# Designing a nanobody against a bacterial Dabb family protein

The target is a bacterial Dabb family protein, or one domain of it: MIKHIVFFKLSEDGMNQKDEIVNKLNNLKNEIDFIVDLEVGLNFAQEDRACDISLIVILNSKEDLEAYAVHDKHIPVVQFIKQYATESKVVDYEVK

The starting nanobody, numbered sequentially like the target: QVKLQESGGGLVQPGGSLRLSCASSVPISRILAVGWYRQAPGKQRELVAGIEISGTTTYADSVKGRFTISRDDAKNTVFLQMNSLTTEDTAVYYCNALRLRSFLEYDYWGQGTQVTVSS

All structures and binding changes here are computed predictions, not measurements.

## Trial 1: N96A

The binder's N96, in CDR3, has no known partner, because the starting design cannot be placed reliably on the target. The N96A variant is predicted to bind less strongly than the starting design, which remains the current lead. Its placement is also uncertain, so contacts cannot explain the loss.

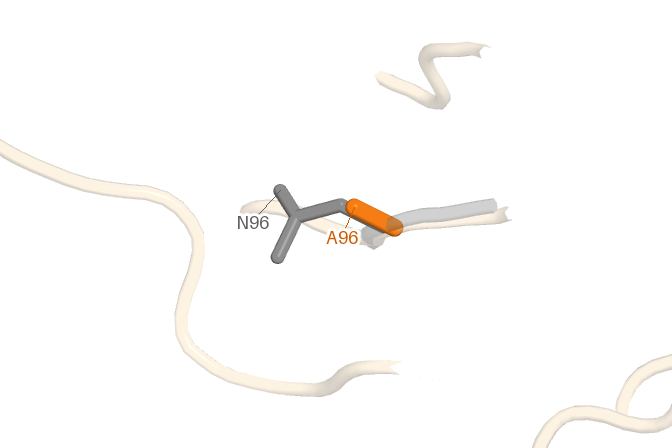
N96A, old binder overlaid on the new pose, with the old side chain gray and the new one orange; target residues, blue in close-ups, are too distant to appear. Dashes in these pictures mark polar contacts in a single prediction; the text goes by what most predictions agree on, which may be fewer bonds.

## Trial 2: A33Y

The binder's A33, in CDR1, likewise has no assignable contacts. Next to the current lead, A33Y is predicted to bind worse, and it is dropped. The large aromatic ring brings no dependable binding geometry.

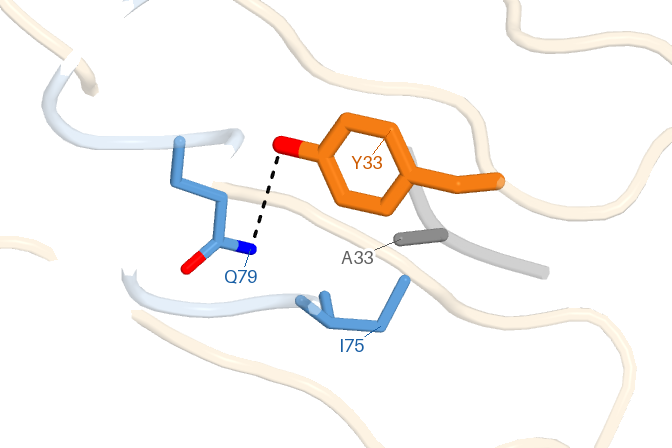
A33Y with target residues I75 and Q79.

## Trial 3: E52R

This mutation reverses the charge of the binder's E52, in CDR2, whose partners are unknown. Per the model, E52R probably lowers affinity, so E52 stays. Trading one long, charged side chain for another leaves the pose unresolved.

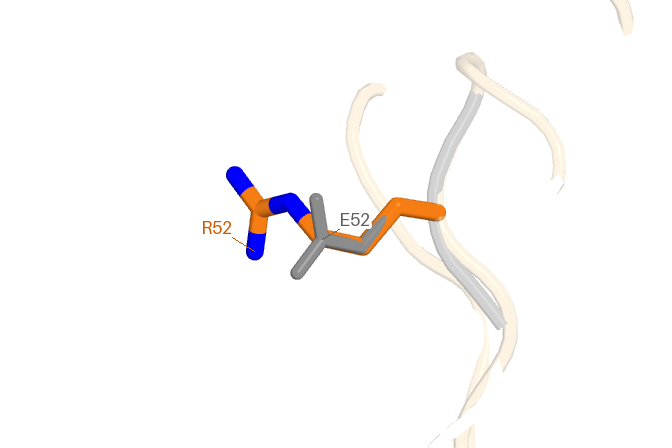
E52R, old binder overlaid on the new pose, with no target residue near enough to draw.

## Trial 4: F103R

The binder's F103 is a hydrophobic CDR3 residue, again without defined contacts. The predicted result of F103R is improved binding, and the variant becomes the current lead. The binder now has a credible pose, yet R103 makes no consistent contact in it, so the source of the gain is unclear.

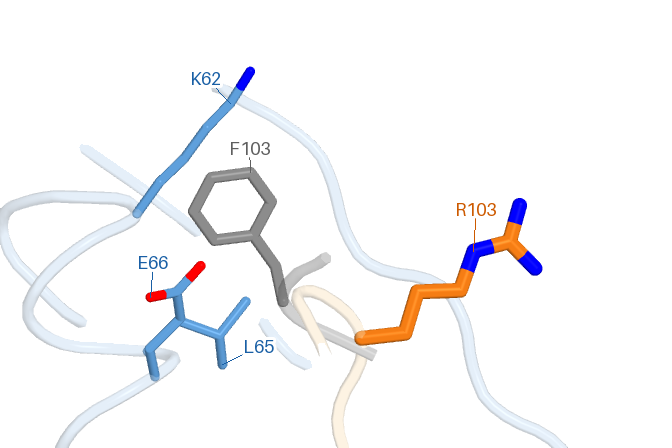
F103R with target residues K62, L65 and E66.

## Trial 5: E52T

In the current lead, the binder's E52 rests against the target's I75. Following E52T, the binder is expected to bind far more tightly, and the mutation is kept.

T52 retains the I75 contact and hydrogen bonds to the target's D72, as the binder's S54 and T56 now do too. The binder's V34 backbone gains a hydrogen bond to target Q79, while contacts from N96 to target K82 and L100 to target V70 disappear. Glutamate probably repelled D72, whereas a short hydroxyl side chain can donate a hydrogen bond to it. Since arginine did not help, compactness likely matters as well as charge.

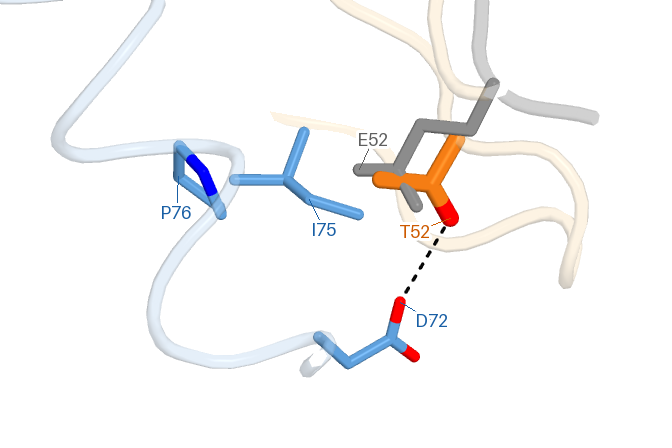
E52T with target residues D72, I75 and P76.

## Trial 6: A33D+T58S+R103Q

The binder's A33 grazes the target's I75 and Q79, T58 in CDR2 lies against P76, and R103 now forms a salt bridge with E66. The variant is predicted to bind much less strongly than the current lead and is discarded. It has no reliable pose. A charge beside hydrophobic I75, a lost methyl group at P76 and a lost salt bridge are all plausible causes, but they cannot be separated.

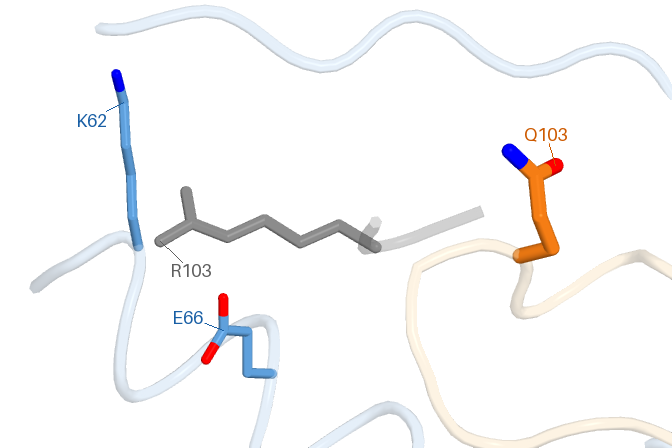
R103Q, variant overlaid on the earlier pose, with target residues K62 and E66.

## Trial 7: S54N

The binder's S54, in CDR2, hydrogen bonds to the target's D72. Compared with the current lead, S54N is predicted to bind better, and it is carried forward. N54 keeps that bond, while the binder's L100 loses contact with target A69. The longer amide may reach D72 more comfortably, though the contacts show no clear reason for the gain.

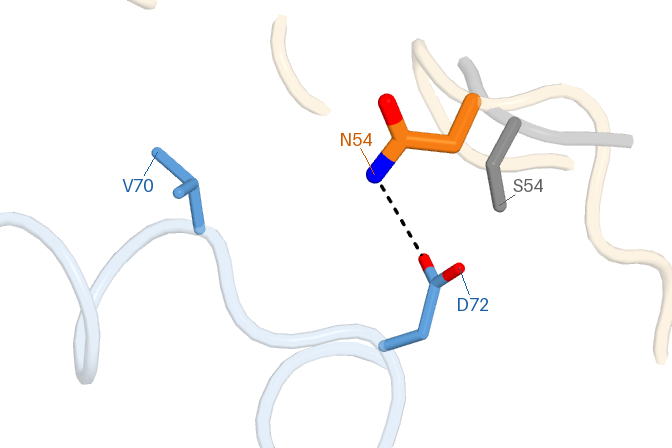
S54N with target residues V70 and D72.

## Trial 8: N54G+T56E+E105Y

The binder's N54 and T56, both in CDR2, hydrogen bond to the target's D72, while E105 in CDR3 only brushes H74 and V78. The model suggests that this combination lowers affinity, so the current lead stands.

E56 forms a salt bridge with target K73, and Y105 hydrogen bonds to the backbone of target A69. However, neither G54 nor E56 hydrogen bonds to D72, and the binder's Y37 and L98 lose contact with target K82 and V78, respectively. Giving up two bonds to D72 may outweigh the additions.

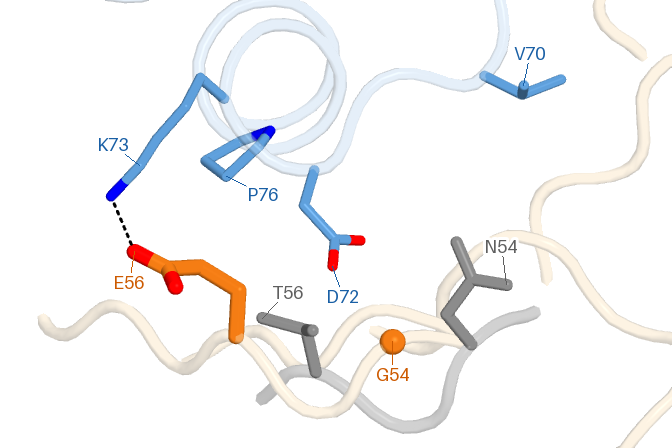
T56E and N54G with target residues V70, D72, K73 and P76.

## Trial 9: T56E+T58Y+E105Y

The binder's T56 hydrogen bonds to the target's D72, T58 touches P76, and E105 lies at the edge of H74 and V78. The overall prediction is improved binding, and all three mutations enter the current lead.

E56 pairs with target K73, although it sits near the like charge of D72. Y58 covers target P76 and Q79 and hydrogen bonds to Q79. Y105 lies against target V78 and hydrogen bonds to the A69 backbone, while its own backbone bonds to K82. The binder's V34 and Y37 lose their hydrogen bonds to Q79.

Tyrosine plausibly suits this helical surface because it offers both a broad ring and a hydroxyl. This variant differs from trial 8 in both keeping N54 and adding Y58, so neither can take sole credit.

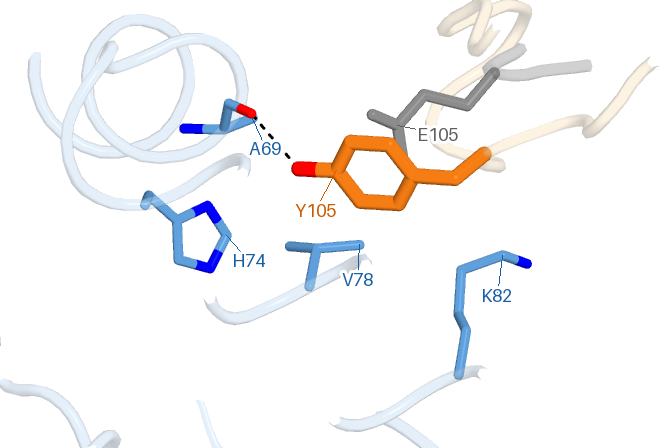
E105Y, old binder overlaid on the new pose, with target residues A69, H74, V78 and K82.

## Trial 10: I31F+E56I+Y58N

The binder's I31, in CDR1, has no regular partner, while E56 pairs with the target's K73 and Y58 spans P76 and Q79. With these mutations, the binder is expected to bind less tightly, and they are set aside.

F31 finds no partner either. I56 touches target D72 but cannot form the salt bridge. N58 keeps the P76 contact and the hydrogen bond to Q79 but no longer lies against Q79. The lost charge pair and smaller contact surface may both contribute.

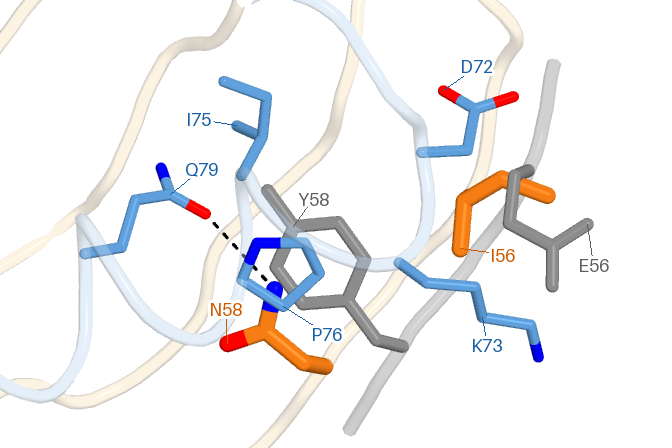
Y58N and E56I with target residues D72, K73, I75, P76 and Q79.

## Trial 11: L104E

The binder's L104, in CDR3, makes no lasting target contact. The L104E variant is predicted to bind about as strongly as the current lead, which is retained. E104 is equally unengaged, and a backbone hydrogen bond to target Q83 shifts from the binder's L47 to R45. This side chain probably faces solvent, where a charge costs little.

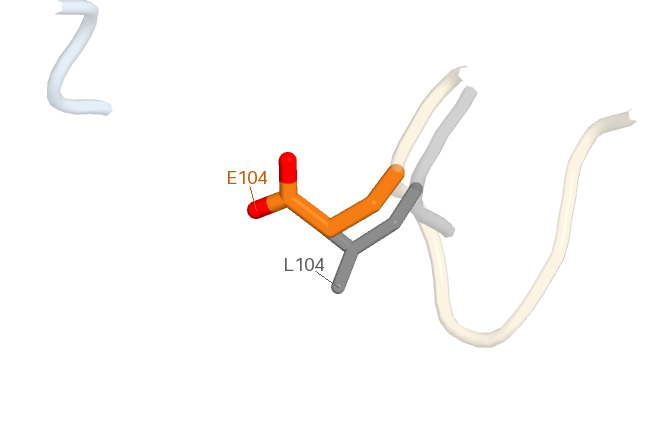
L104E, with no target residue near enough to draw.

## Trial 12: I53R

The binder's I53, in CDR2, also lacks a consistent partner. Next to the current lead, I53R is predicted to bind about equally well, and it is not adopted. R53 just reaches target V70, which offers no complementary charge, and the binder's Y37 loses contact with target Q83. The position appears peripheral.

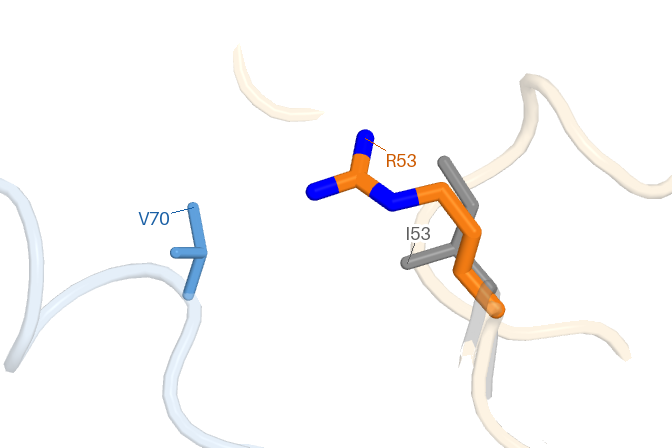
I53R with target residue V70.

## Trial 13: N96T

The binder's N96 lightly touches the target's Q79. Per the model, N96T probably lowers affinity, so N96 stays. T96 loses even that touch. Since alanine also fared worse, asparagine may help shape the base of CDR3, but so slight a contact explains little.

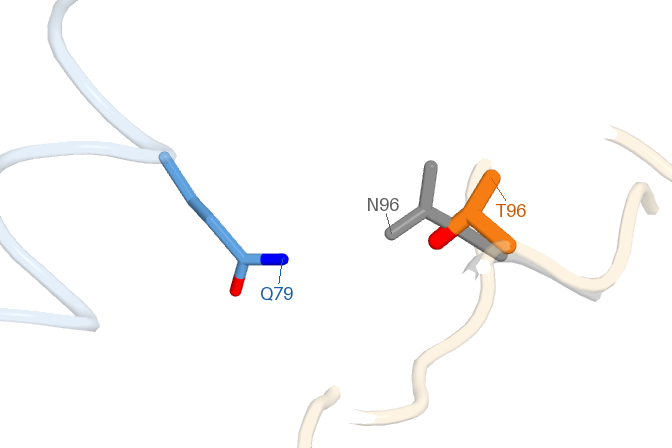
N96T with target residue Q79.

## Trial 14: A33W

The binder's A33 makes glancing contact with the target's I75 and Q79. The predicted result of A33W is poorer binding, and alanine is kept.

W33 presses against target I75, P76 and Q79, and the framework gains contacts with Q79. However, the binder's T52 loses target I75, and Y58 loses its hydrogen bond to Q79. The bulky ring probably displaces well-placed neighbors, consistent with the earlier setback for tyrosine. Added contact at one position can cost contact at others.

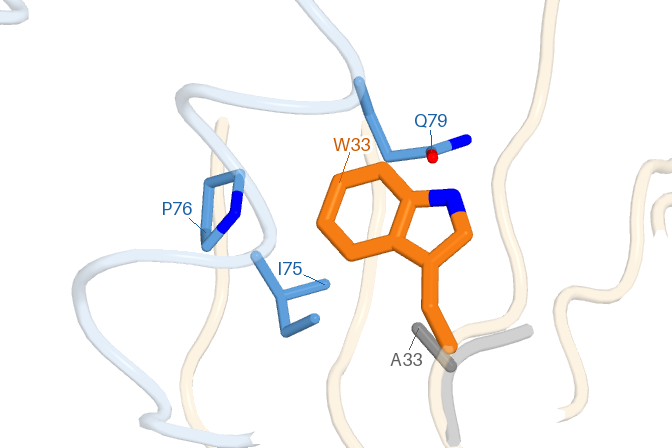
A33W with target residues I75, P76 and Q79.

## Trial 15: R103T

In the current lead, the binder's R103 has no persistent target contact. Following R103T, the binder is expected to bind far less tightly, so R103 stays.

T103 has no partner either. The binder's L47 and N96 gain contacts with target Q79, but the Y105 backbone loses its hydrogen bond to target K82. Direct contacts do not explain so large a drop. Arginine may support the loop's shape or attract target E66, with which it paired in some earlier structures.

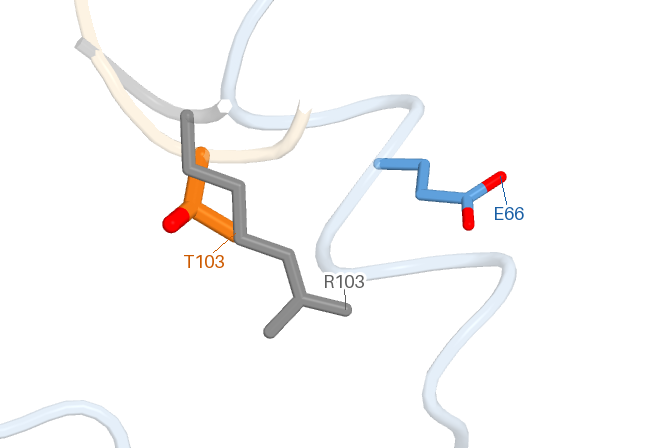
R103T with target residue E66.

## Trial 16: Y58H+L100M+R103H

The binder's Y58 spans the target's P76 and Q79, L100 in CDR3 skims A69 and V70, and R103 has no fixed partner. This variant is predicted to bind less strongly than the current lead and is dropped.

M100 settles against target A69 and V70, and H103 touches E66. H58 keeps the P76 contact and the hydrogen bond to Q79 but covers less surface, and the salt bridge from the binder's E56 to target K73 disappears. Losing arginine fits the other results at position 103, though this trial does not isolate it.

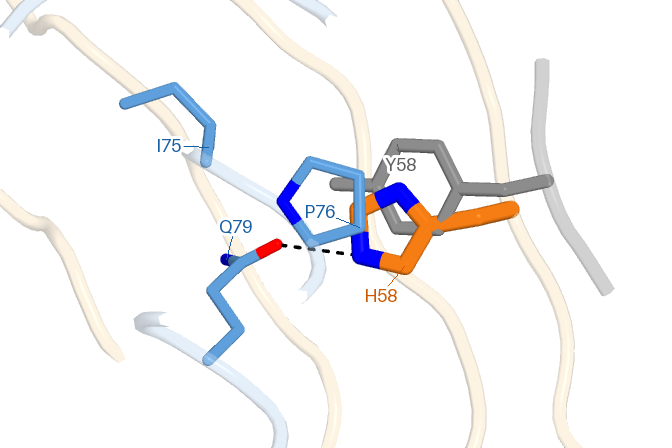
Y58H with target residues I75, P76 and Q79.

## Trial 17: L32F

The binder's L32, in CDR1, nestles against the target's V70 and I75. Compared with the current lead, L32F is predicted to bind far worse, and leucine is retained.

F32 touches the same two residues, but contacts shift elsewhere, and the binder's Y105 loses its backbone hydrogen bond to target K82. The rigid ring may fit this hydrophobic patch poorly and push CDR3 out of place. R103T lost the same bond, which hints at its importance.

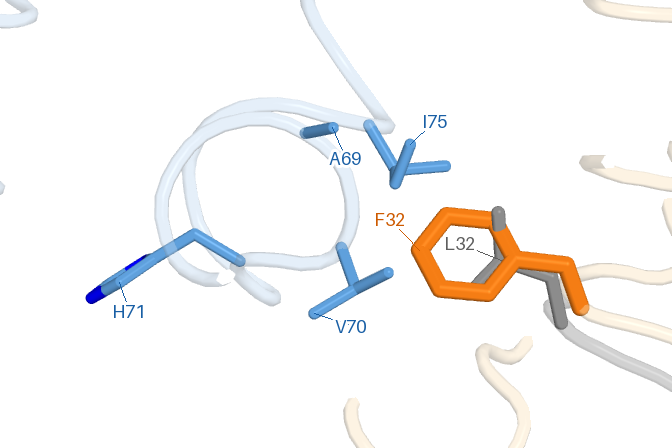
L32F with target residues A69, V70, H71 and I75.

## Trial 18: A33F+T52K+Y105G

The binder's A33 grazes the target's I75 and Q79, T52 engages D72 and I75, and Y105 links A69, V78 and K82. The model indicates that this combination sharply lowers affinity, so it is rejected. No dependable pose remains. Crowding at 33, a long chain at 52 and the missing ring at 105 could each be responsible.

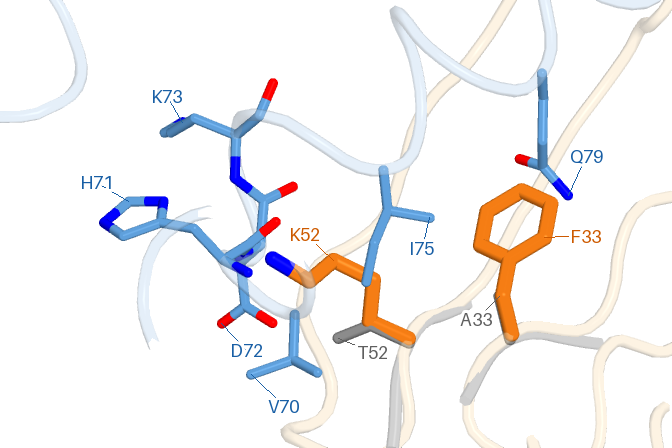
T52K and A33F, variant overlaid on the earlier pose, with target residues V70, H71, D72, K73, I75 and Q79.

## The final design and what this target favors

The best design comes from trial 9 and carries E52T+S54N+T56E+T58Y+F103R+E105Y. It has a confidently modelled interface and is predicted to bind far better than the starting design.

Its sequence: QVKLQESGGGLVQPGGSLRLSCASSVPISRILAVGWYRQAPGKQRELVAGITINGETYYADSVKGRFTISRDDAKNTVFLQMNSLTTEDTAVYYCNALRLRSRLYYDYWGQGTQVTVSS

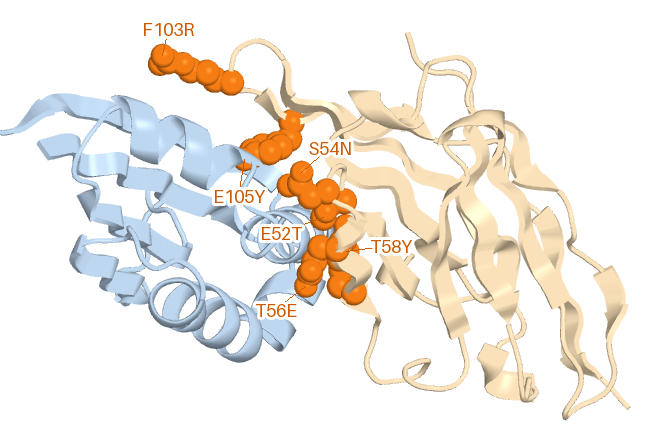
The whole final complex, with the target pale blue, the binder pale orange and the side chains that differ from the start as orange spheres.

The predictions favor a binder that follows the target's largely helical surface from A69 to Q83 and grips the loop at D72 and K73. Target D72 is best served by compact, neutral hydrogen bond donors, here T52 and N54. The binder's L32 and T52 cover the hydrophobic I75, with L32 also reaching V70.

Three residues are favored as a set: E56 for target K73, Y58 for P76 and Q79, and Y105 for A69, V78 and K82. Around them, the binder's D107 forms a salt bridge with target K82 and L98 touches Q79. In the framework, Y37 and L47 meet target Q83, and Q44 meets D13.

The predictions also favor keeping the binder's R103 and N96, although neither makes a firm contact in the final model. Positions 53 and 104 tolerate the charges tried there. They argue against an aromatic ring at 32, bulk at 33, long charged side chains at 52, and leaving target D72 short of hydrogen bond partners.